# Side-chain replacements in a minibinder against a Methanocella protein

The target is the pyridoxamine 5'-phosphate oxidase putative domain-containing protein from Methanocella.

Target sequence: MRSMIMASKTSKNNPRKKAGDDGVIKLPAMTKKETDALLKSCQVCRMALNDRVCPYLICLDYVYTGGKMYFHFADYGRKMDLIRKDPHVSVELDSYNKSVTEYQNATFMGRLSPVTDASEKKRASAALVKAIRPRTGAKKVAARHGYDKLDESLFASGDSMLMRLDVEEYVALKSPGS

Starting binder sequence: NEEEIRKQMKELEKLAKFYKKEKKLEAEIIEVEGQLFLVVTDPKGKQLFIFIEDGEVVPFRLN

Predicted complex (target, then binder):
Amino acid sequence: MRSMIMASKTSKNNPRKKAGDDGVIKLPAMTKKETDALLKSCQVCRMALNDRVCPYLICLDYVYTGGKMYFHFADYGRKMDLIRKDPHVSVELDSYNKSVTEYQNATFMGRLSPVTDASEKKRASAALVKAIRPRTGAKKVAARHGYDKLDESLFASGDSMLMRLDVEEYVALKSPGS
Amino acid sequence: NEEEIRKQMKELEKLAKFYKKEKKLEAEIIEVEGQLFLVVTDPKGKQLFIFIEDGEVVPFRLN
């Protein structure tokens, strides 16, 4: 058993691609353009929050606009409690084909910050609305609300928070030969 | 599709005037990634997003 684990770490099975010739196979880095395209094409991400024993992993919607990632949270609950204690997170995105022979993976590490600027909040929230409405059946909501007699009851009733990821470090890698 | 954008802008401007005058709420038209939005903000800072889709007015709110 143990020798098979150690043998699985040897990379002789994989072709090399301009890695340093130390025998370690490294996946190619994605360019900035490829990374931006991945960020624009994904609709959900995985976020790891700091917790005592294990990281707390969640799946959530995001929007990438103006070169930044934005998230909409309820202003209460376990996720928000953890973020208030430690706002450092990791956010992961990927794309792959069925055979997992062509893939991209990016992980962004940094801090979550509340969006407090009114203009930034309006623009990022609108981008998020545009991104998620096709999945929520927005047409049904429109038919029920009537537009020329809209009133205050249509505003969100719950407390929520729009947050931005301030990226401190990232790693973006892709399948070989891409 | 500039003609469609002009039609949407005109309709959203009518709604903006309605919210400002009738409801006394802050209302601003913005464009984000090719989509026009009317953003209506209540005194507590909660937002309603209004856009035009298939010729219909769509109000949408984030939870």

Every structure and every effect on binding described here is computed rather than measured.

## Candidate 1: L15->I

L15, in the binder's helix, rests against target Y147. Basically, L15->I pushes predicted binding upward, and this candidate becomes the incumbent, the design on which the next replacement is made.

Isoleucine keeps the Y147 contact and also reaches target L150, although binder K46 and F60 lose hold of target D159 and I132, respectively. A side chain that branches nearer the backbone may fit this nonpolar patch more closely.

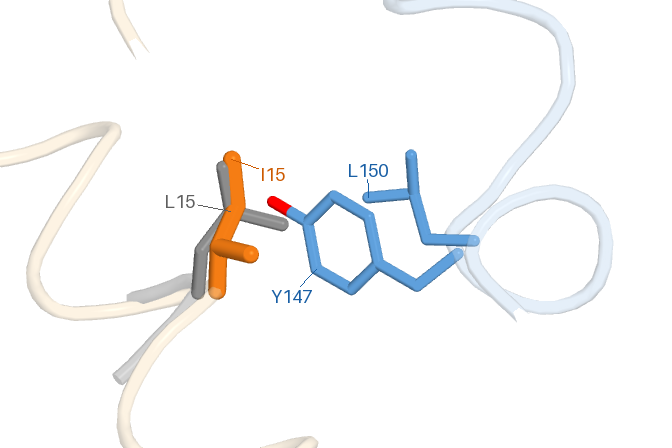
L15->I beside target Y147 and L150, with the old side chain gray, the new one orange and target residues blue. In every panel, a dashed line is a polar contact in that particular model; only those that persist from model to model count as bonds in the text.

## Candidate 2: K10->A and Y19->F

In the same helix, K10 has no lasting contact with the target, while Y19 touches target L150 and hydrogen-bonds to its backbone. If K10->A and Y19->F are applied, binding is expected to go up, so both pass into the incumbent.

A10 likewise finds no steady partner, and F19 stays against L150 without the hydrogen bond. The hydroxyl may not repay the cost of leaving water, or alanine may stabilize the helix; the two effects cannot be separated.

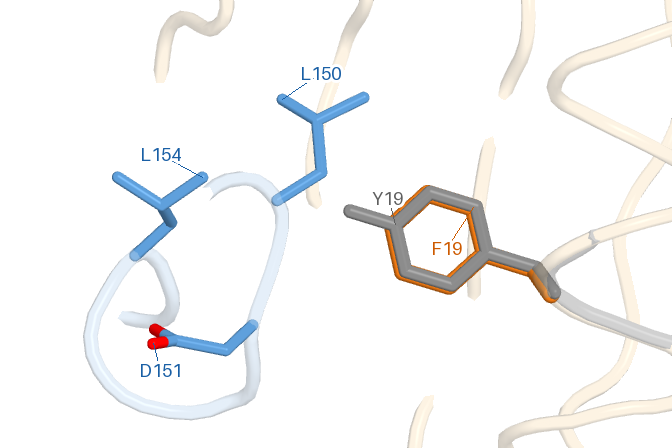
Y19->F with target L150, D151 and L154.

## Candidate 3: E53->D and P59->Q

E53, on the binder's third strand, forms a salt bridge with target R133. P59, on the fourth, nestles among target V141, L150 and L154. In the event of E53->D and P59->Q, modelled affinity decreases sharply, and the incumbent stands.

D53 keeps the bridge. Q59 gains a backbone hydrogen bond with target K139 but leaves L150. A flexible polar chain probably suits this hydrophobic cluster poorly, though the shortened acid may share the blame.

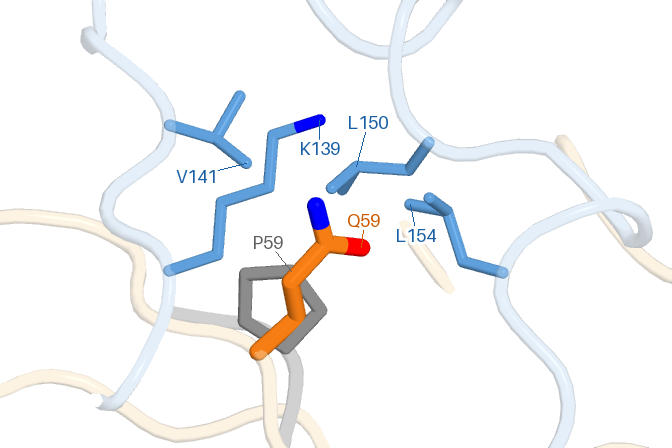
P59->Q with target K139, V141, L150 and L154.

## Candidate 4: E26->K

E26, on the binder's first strand, pairs with the positive charge of target K122. If E26->K is tested, it should come out behind the incumbent, and it is dropped.

K26 makes no stable contact with the target. Reversing the charge removes the salt bridge and probably adds repulsion from K122.

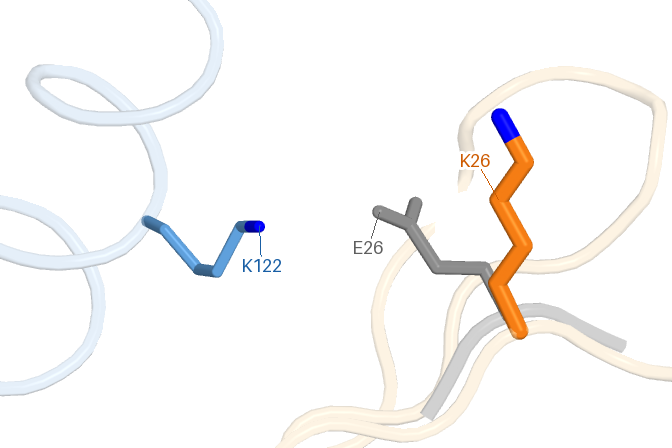
E26->K with target K122.

## Candidate 5: F49->Y

F49, on the binder's third strand, lies across S125, A126 and V129 of a target helix. In essence, F49->Y pushes computed binding downward, so phenylalanine stays.

Tyrosine touches the same residues, but its hydroxyl gains no hydrogen bond to the target and may be costly to bury. Changes elsewhere complicate this reading: binder E26 loses its bridge to target K122, while binder K46 trades a hydrogen bond with target A156 for a bridge to D159.

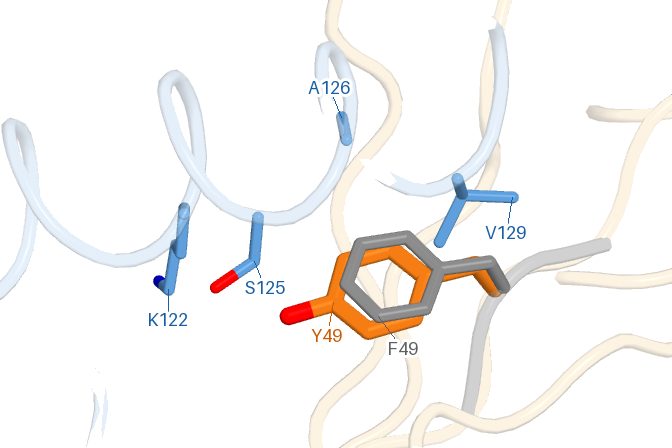
F49->Y with target K122, S125, A126 and V129.

## Candidate 6: F19->W

F19, in the binder's helix, leans on target L150. If F19->W is applied, binding is predicted to stay about flat, and the incumbent is retained.

Tryptophan keeps L150 and extends to target D151 and F155. There seems to be room for the larger ring, but the wider contact brings no clear benefit.

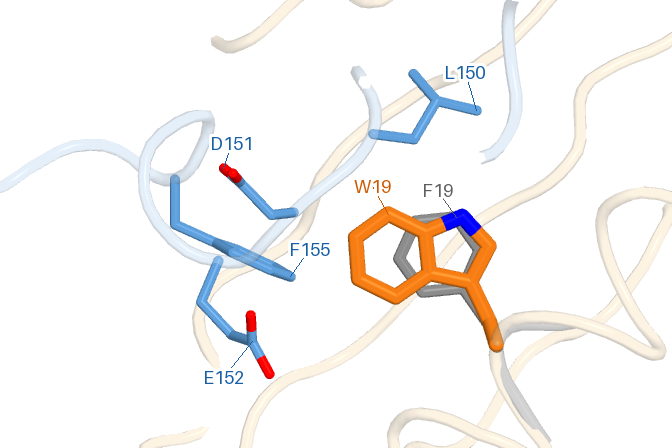
F19->W with target L150, D151, E152 and F155.

## Candidate 7: I15->L

In the incumbent's model, helix residue I15 touches only target Y147. With I15->L, which restores the starting residue, predicted affinity decreases, so isoleucine remains.

Leucine also touches Y147, and the contacts do not explain the difference. The result nevertheless agrees with the first candidate: isoleucine is preferred with or without the replacements at binder positions 10 and 19.

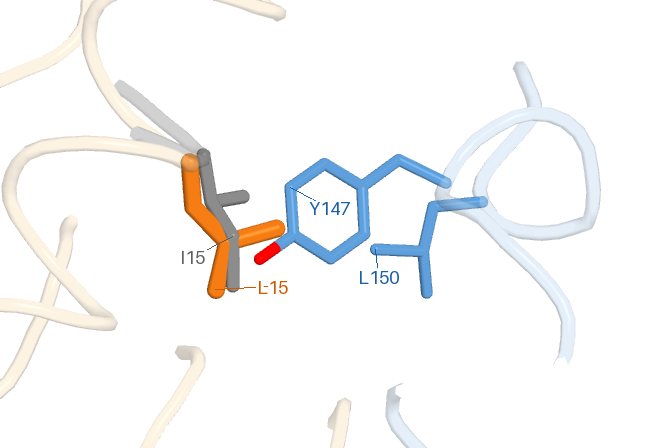
I15->L with target Y147 and L150.

## Candidate 8: E11->F and Q47->K

E11, in the binder's helix, hydrogen-bonds to target Y147. Q47, on the third strand, touches target K121 and hydrogen-bonds to S125. If E11->F and Q47->K are tested together, they should come out far behind the incumbent, and neither is kept.

The candidate cannot be placed reliably on the target, so its contacts are unknown. Phenylalanine cannot supply glutamate's hydrogen bond, and lysine would bring a like charge near K121. Either or both could be responsible.

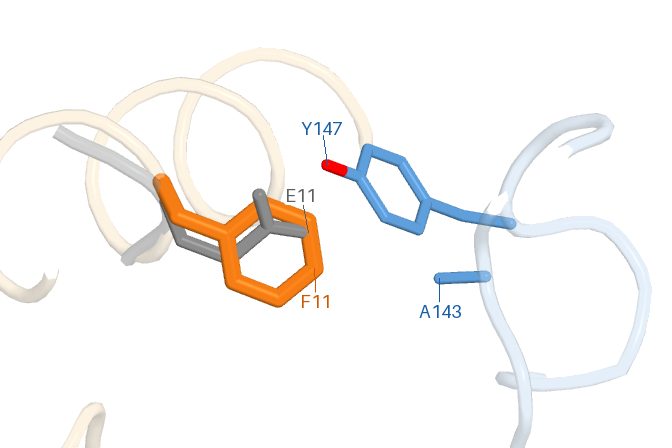
E11->F, laid onto the earlier design's pose, with target A143 and Y147.

## Candidate 9: P59->M

Binder P59, which meets target V141, L150 and L154, is now replaced alone. Basically, P59->M moves predicted binding downward, and proline stays.

Methionine keeps those partners and adds target K139, including a hydrogen bond between backbones. Since a hydrophobic substitute also falls short, proline's compact ring and restrained backbone may be what matters. Glutamine lacks these features too.

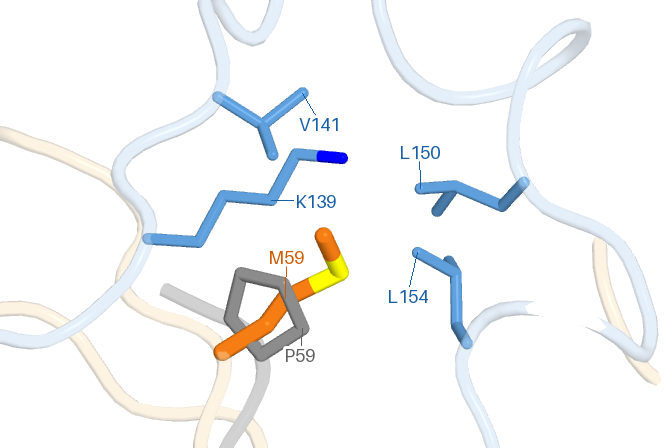
P59->M with target K139, V141, L150 and L154.

## Candidate 10: F37->W

F37, on the binder's second strand, covers A126, V129 and K130 of the target helix. If F37->W is applied, computed binding goes down steeply, and the incumbent holds.

Tryptophan meets the same residues, while binder Q35 loses target K130 and binder E33 picks up target A127. These shifts suggest that the bulkier ring crowds a closely fitted site.

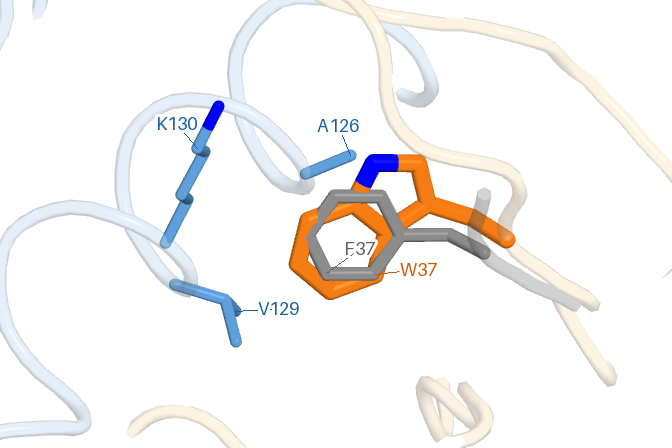
F37->W with target A126, V129 and K130.

## Candidate 11: E28->D

E28, on the binder's first strand, makes a salt bridge with target K122. In the event of E28->D, affinity is expected to decrease, so glutamate is kept.

Aspartate still forms the bridge, leaving no lost contact to explain the result. Being one methylene shorter, it may reach the lysine with poorer geometry.

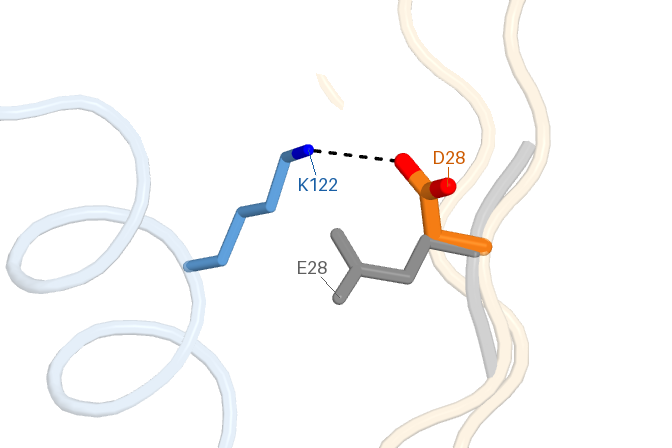
E28->D with target K122.

## Candidate 12: Q47->L

Q47, on the binder's third strand, sits against target K121 and shares a hydrogen bond with target S125. If Q47->L is tested, it should come out ahead of the incumbent, which it therefore succeeds.

Leucine gives up the hydrogen bond and lies along both K121 and K122 of the target. Lysine carries its charge at the end of a hydrocarbon stem, and these stems probably offer leucine a nonpolar surface worth more than the lost bond.

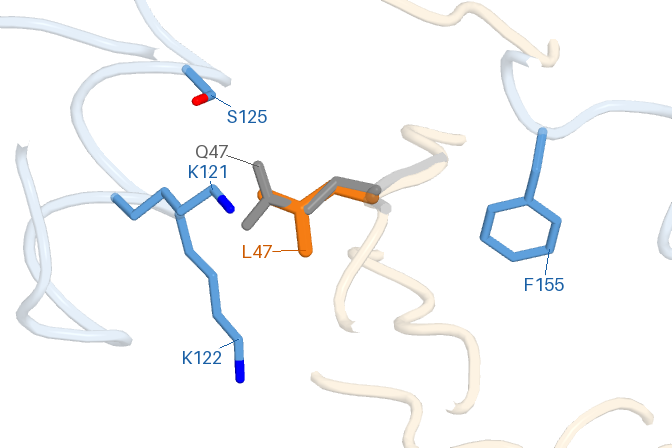
Q47->L with target K121, K122, S125 and F155.

## Candidate 13: K23->M and N63->D

K23, in the binder's helix, touches target D151, and the binder's terminal N63 hydrogen-bonds through its backbone to target H72. Taken together, K23->M and N63->D push modelled binding downward, and both are set aside.

M23 reaches target E152 as well as D151, and D63 hydrogen-bonds to target H72 and S160, while binder L47 slips off target K121. Removing a positive charge beside acidic residues may be costly, but neither replacement is examined alone.

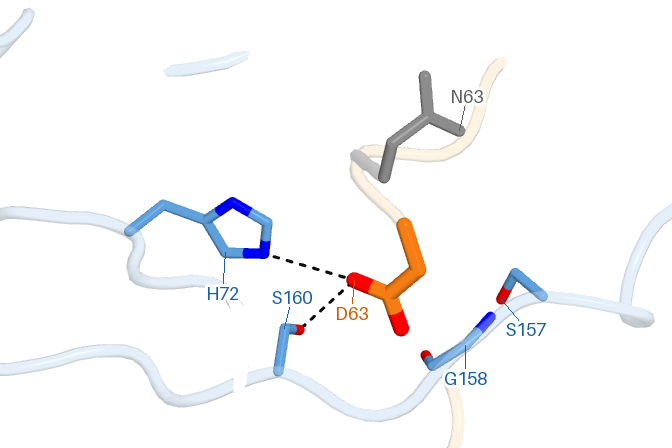
N63->D with target H72, S157, G158 and S160.

## Candidate 14: F37->L

Binder F37 spans target A126, V129 and K130 from the second strand. If F37->L is applied, binding is predicted to fall a long way, so the ring stays.

Leucine reaches only A126. Nearby, binder I30 loses target K122 and R123, and binder V32 also loses R123; new contacts from binder F51 and R61 apparently do not compensate. With larger and smaller side chains both faring badly, phenylalanine seems closely matched to the site.

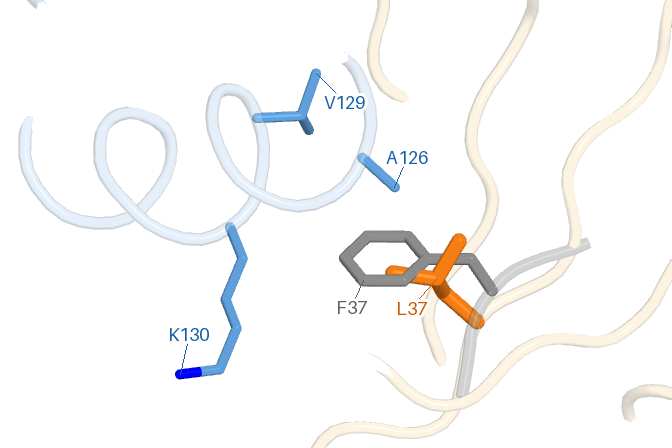
F37->L with target A126, V129 and K130.

## Candidate 15: E33->D

E33, in the loop between the binder's first two strands, hydrogen-bonds to target T65 with its side chain and to target K130 with its backbone. In the event of E33->D, computed affinity decreases, and the incumbent is unchanged.

The backbone bond survives, but the bond to T65 disappears. Aspartate has the same charge and is probably too short to span the gap.

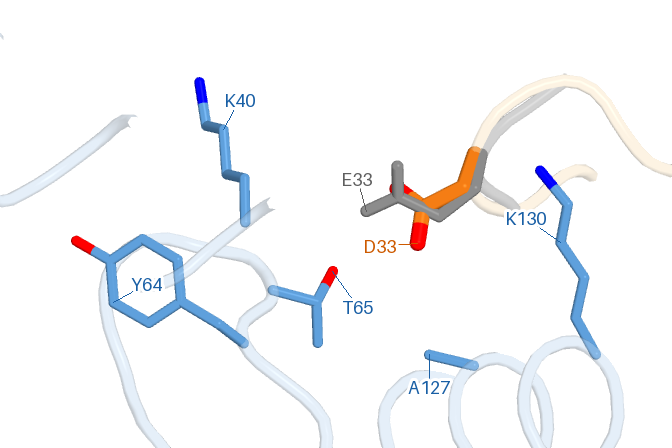
E33->D with target K40, Y64, T65, A127 and K130.

## Candidate 16: F60->I

F60, on the binder's fourth strand, contacts target V129, R133 and A138. If F60->I is tested, it should come out roughly level with the incumbent, and it is not adopted.

Isoleucine keeps these partners and adds target T136. This site appears to need nonpolar bulk more than an aromatic ring.

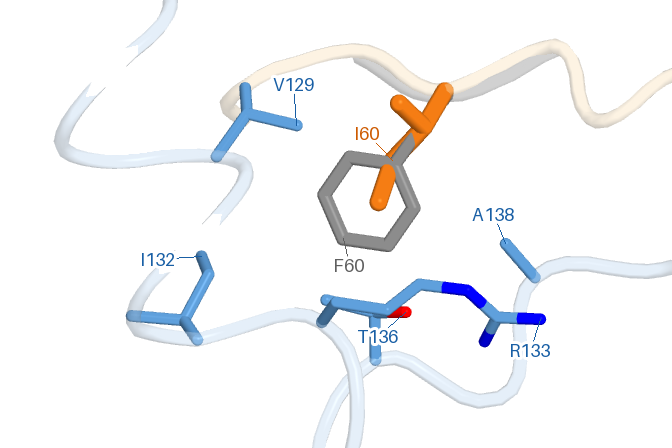
F60->I with target V129, I132, R133, T136 and A138.

## The design with K10->A, L15->I, Y19->F and Q47->L

Candidate 12 is the best design overall. It is predicted to bind far better than the starting binder, and its interface is modelled with confidence.

Final binder sequence: NEEEIRKQMAELEKIAKFFKKEKKLEAEIIEVEGQLFLVVTDPKGKLLFIFIEDGEVVPFRLN

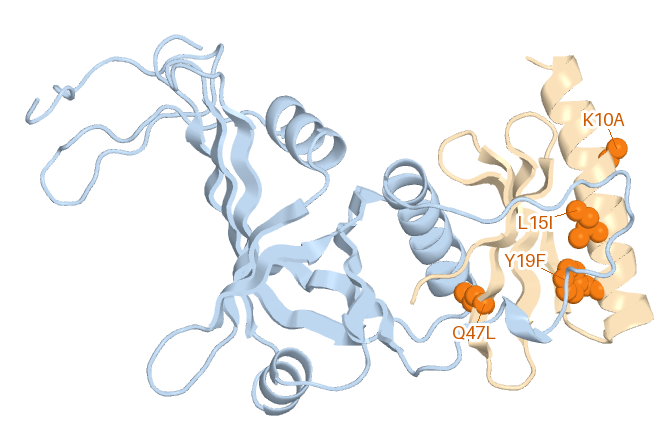
The whole final complex, with the target pale blue, the binder pale orange and the side chains that differ from the start as orange spheres.

## What the target wants from a binder

The predictions favor closely fitted nonpolar side chains on two target surfaces. Along the target helix from K121 to K130, they favor phenylalanine at binder positions 37 and 49 and leucine at 47, with position 37 especially sensitive to size. Around target V141, Y147, L150 and L154, they favor isoleucine at binder position 15 and proline at 59. Binder position 19 accepts phenylalanine or tryptophan, and position 60 phenylalanine or isoleucine.

Among the polar contacts, they favor glutamate at binder positions 26 and 28, near target K122, although only E28 retains its bridge in the final model. They also favor glutamate at binder position 33, where it reaches target T65. The evidence for binder A10, E11, K23, E53 and N63 is weaker, since it comes only from paired replacements.

The predictions disfavor shortening binder E28 or E33, reversing the charge of E26, adding a hydroxyl to F49, resizing F37, or exchanging P59 for a long flexible chain. On this target, they reward suitable shape and reach more reliably than additional contacts.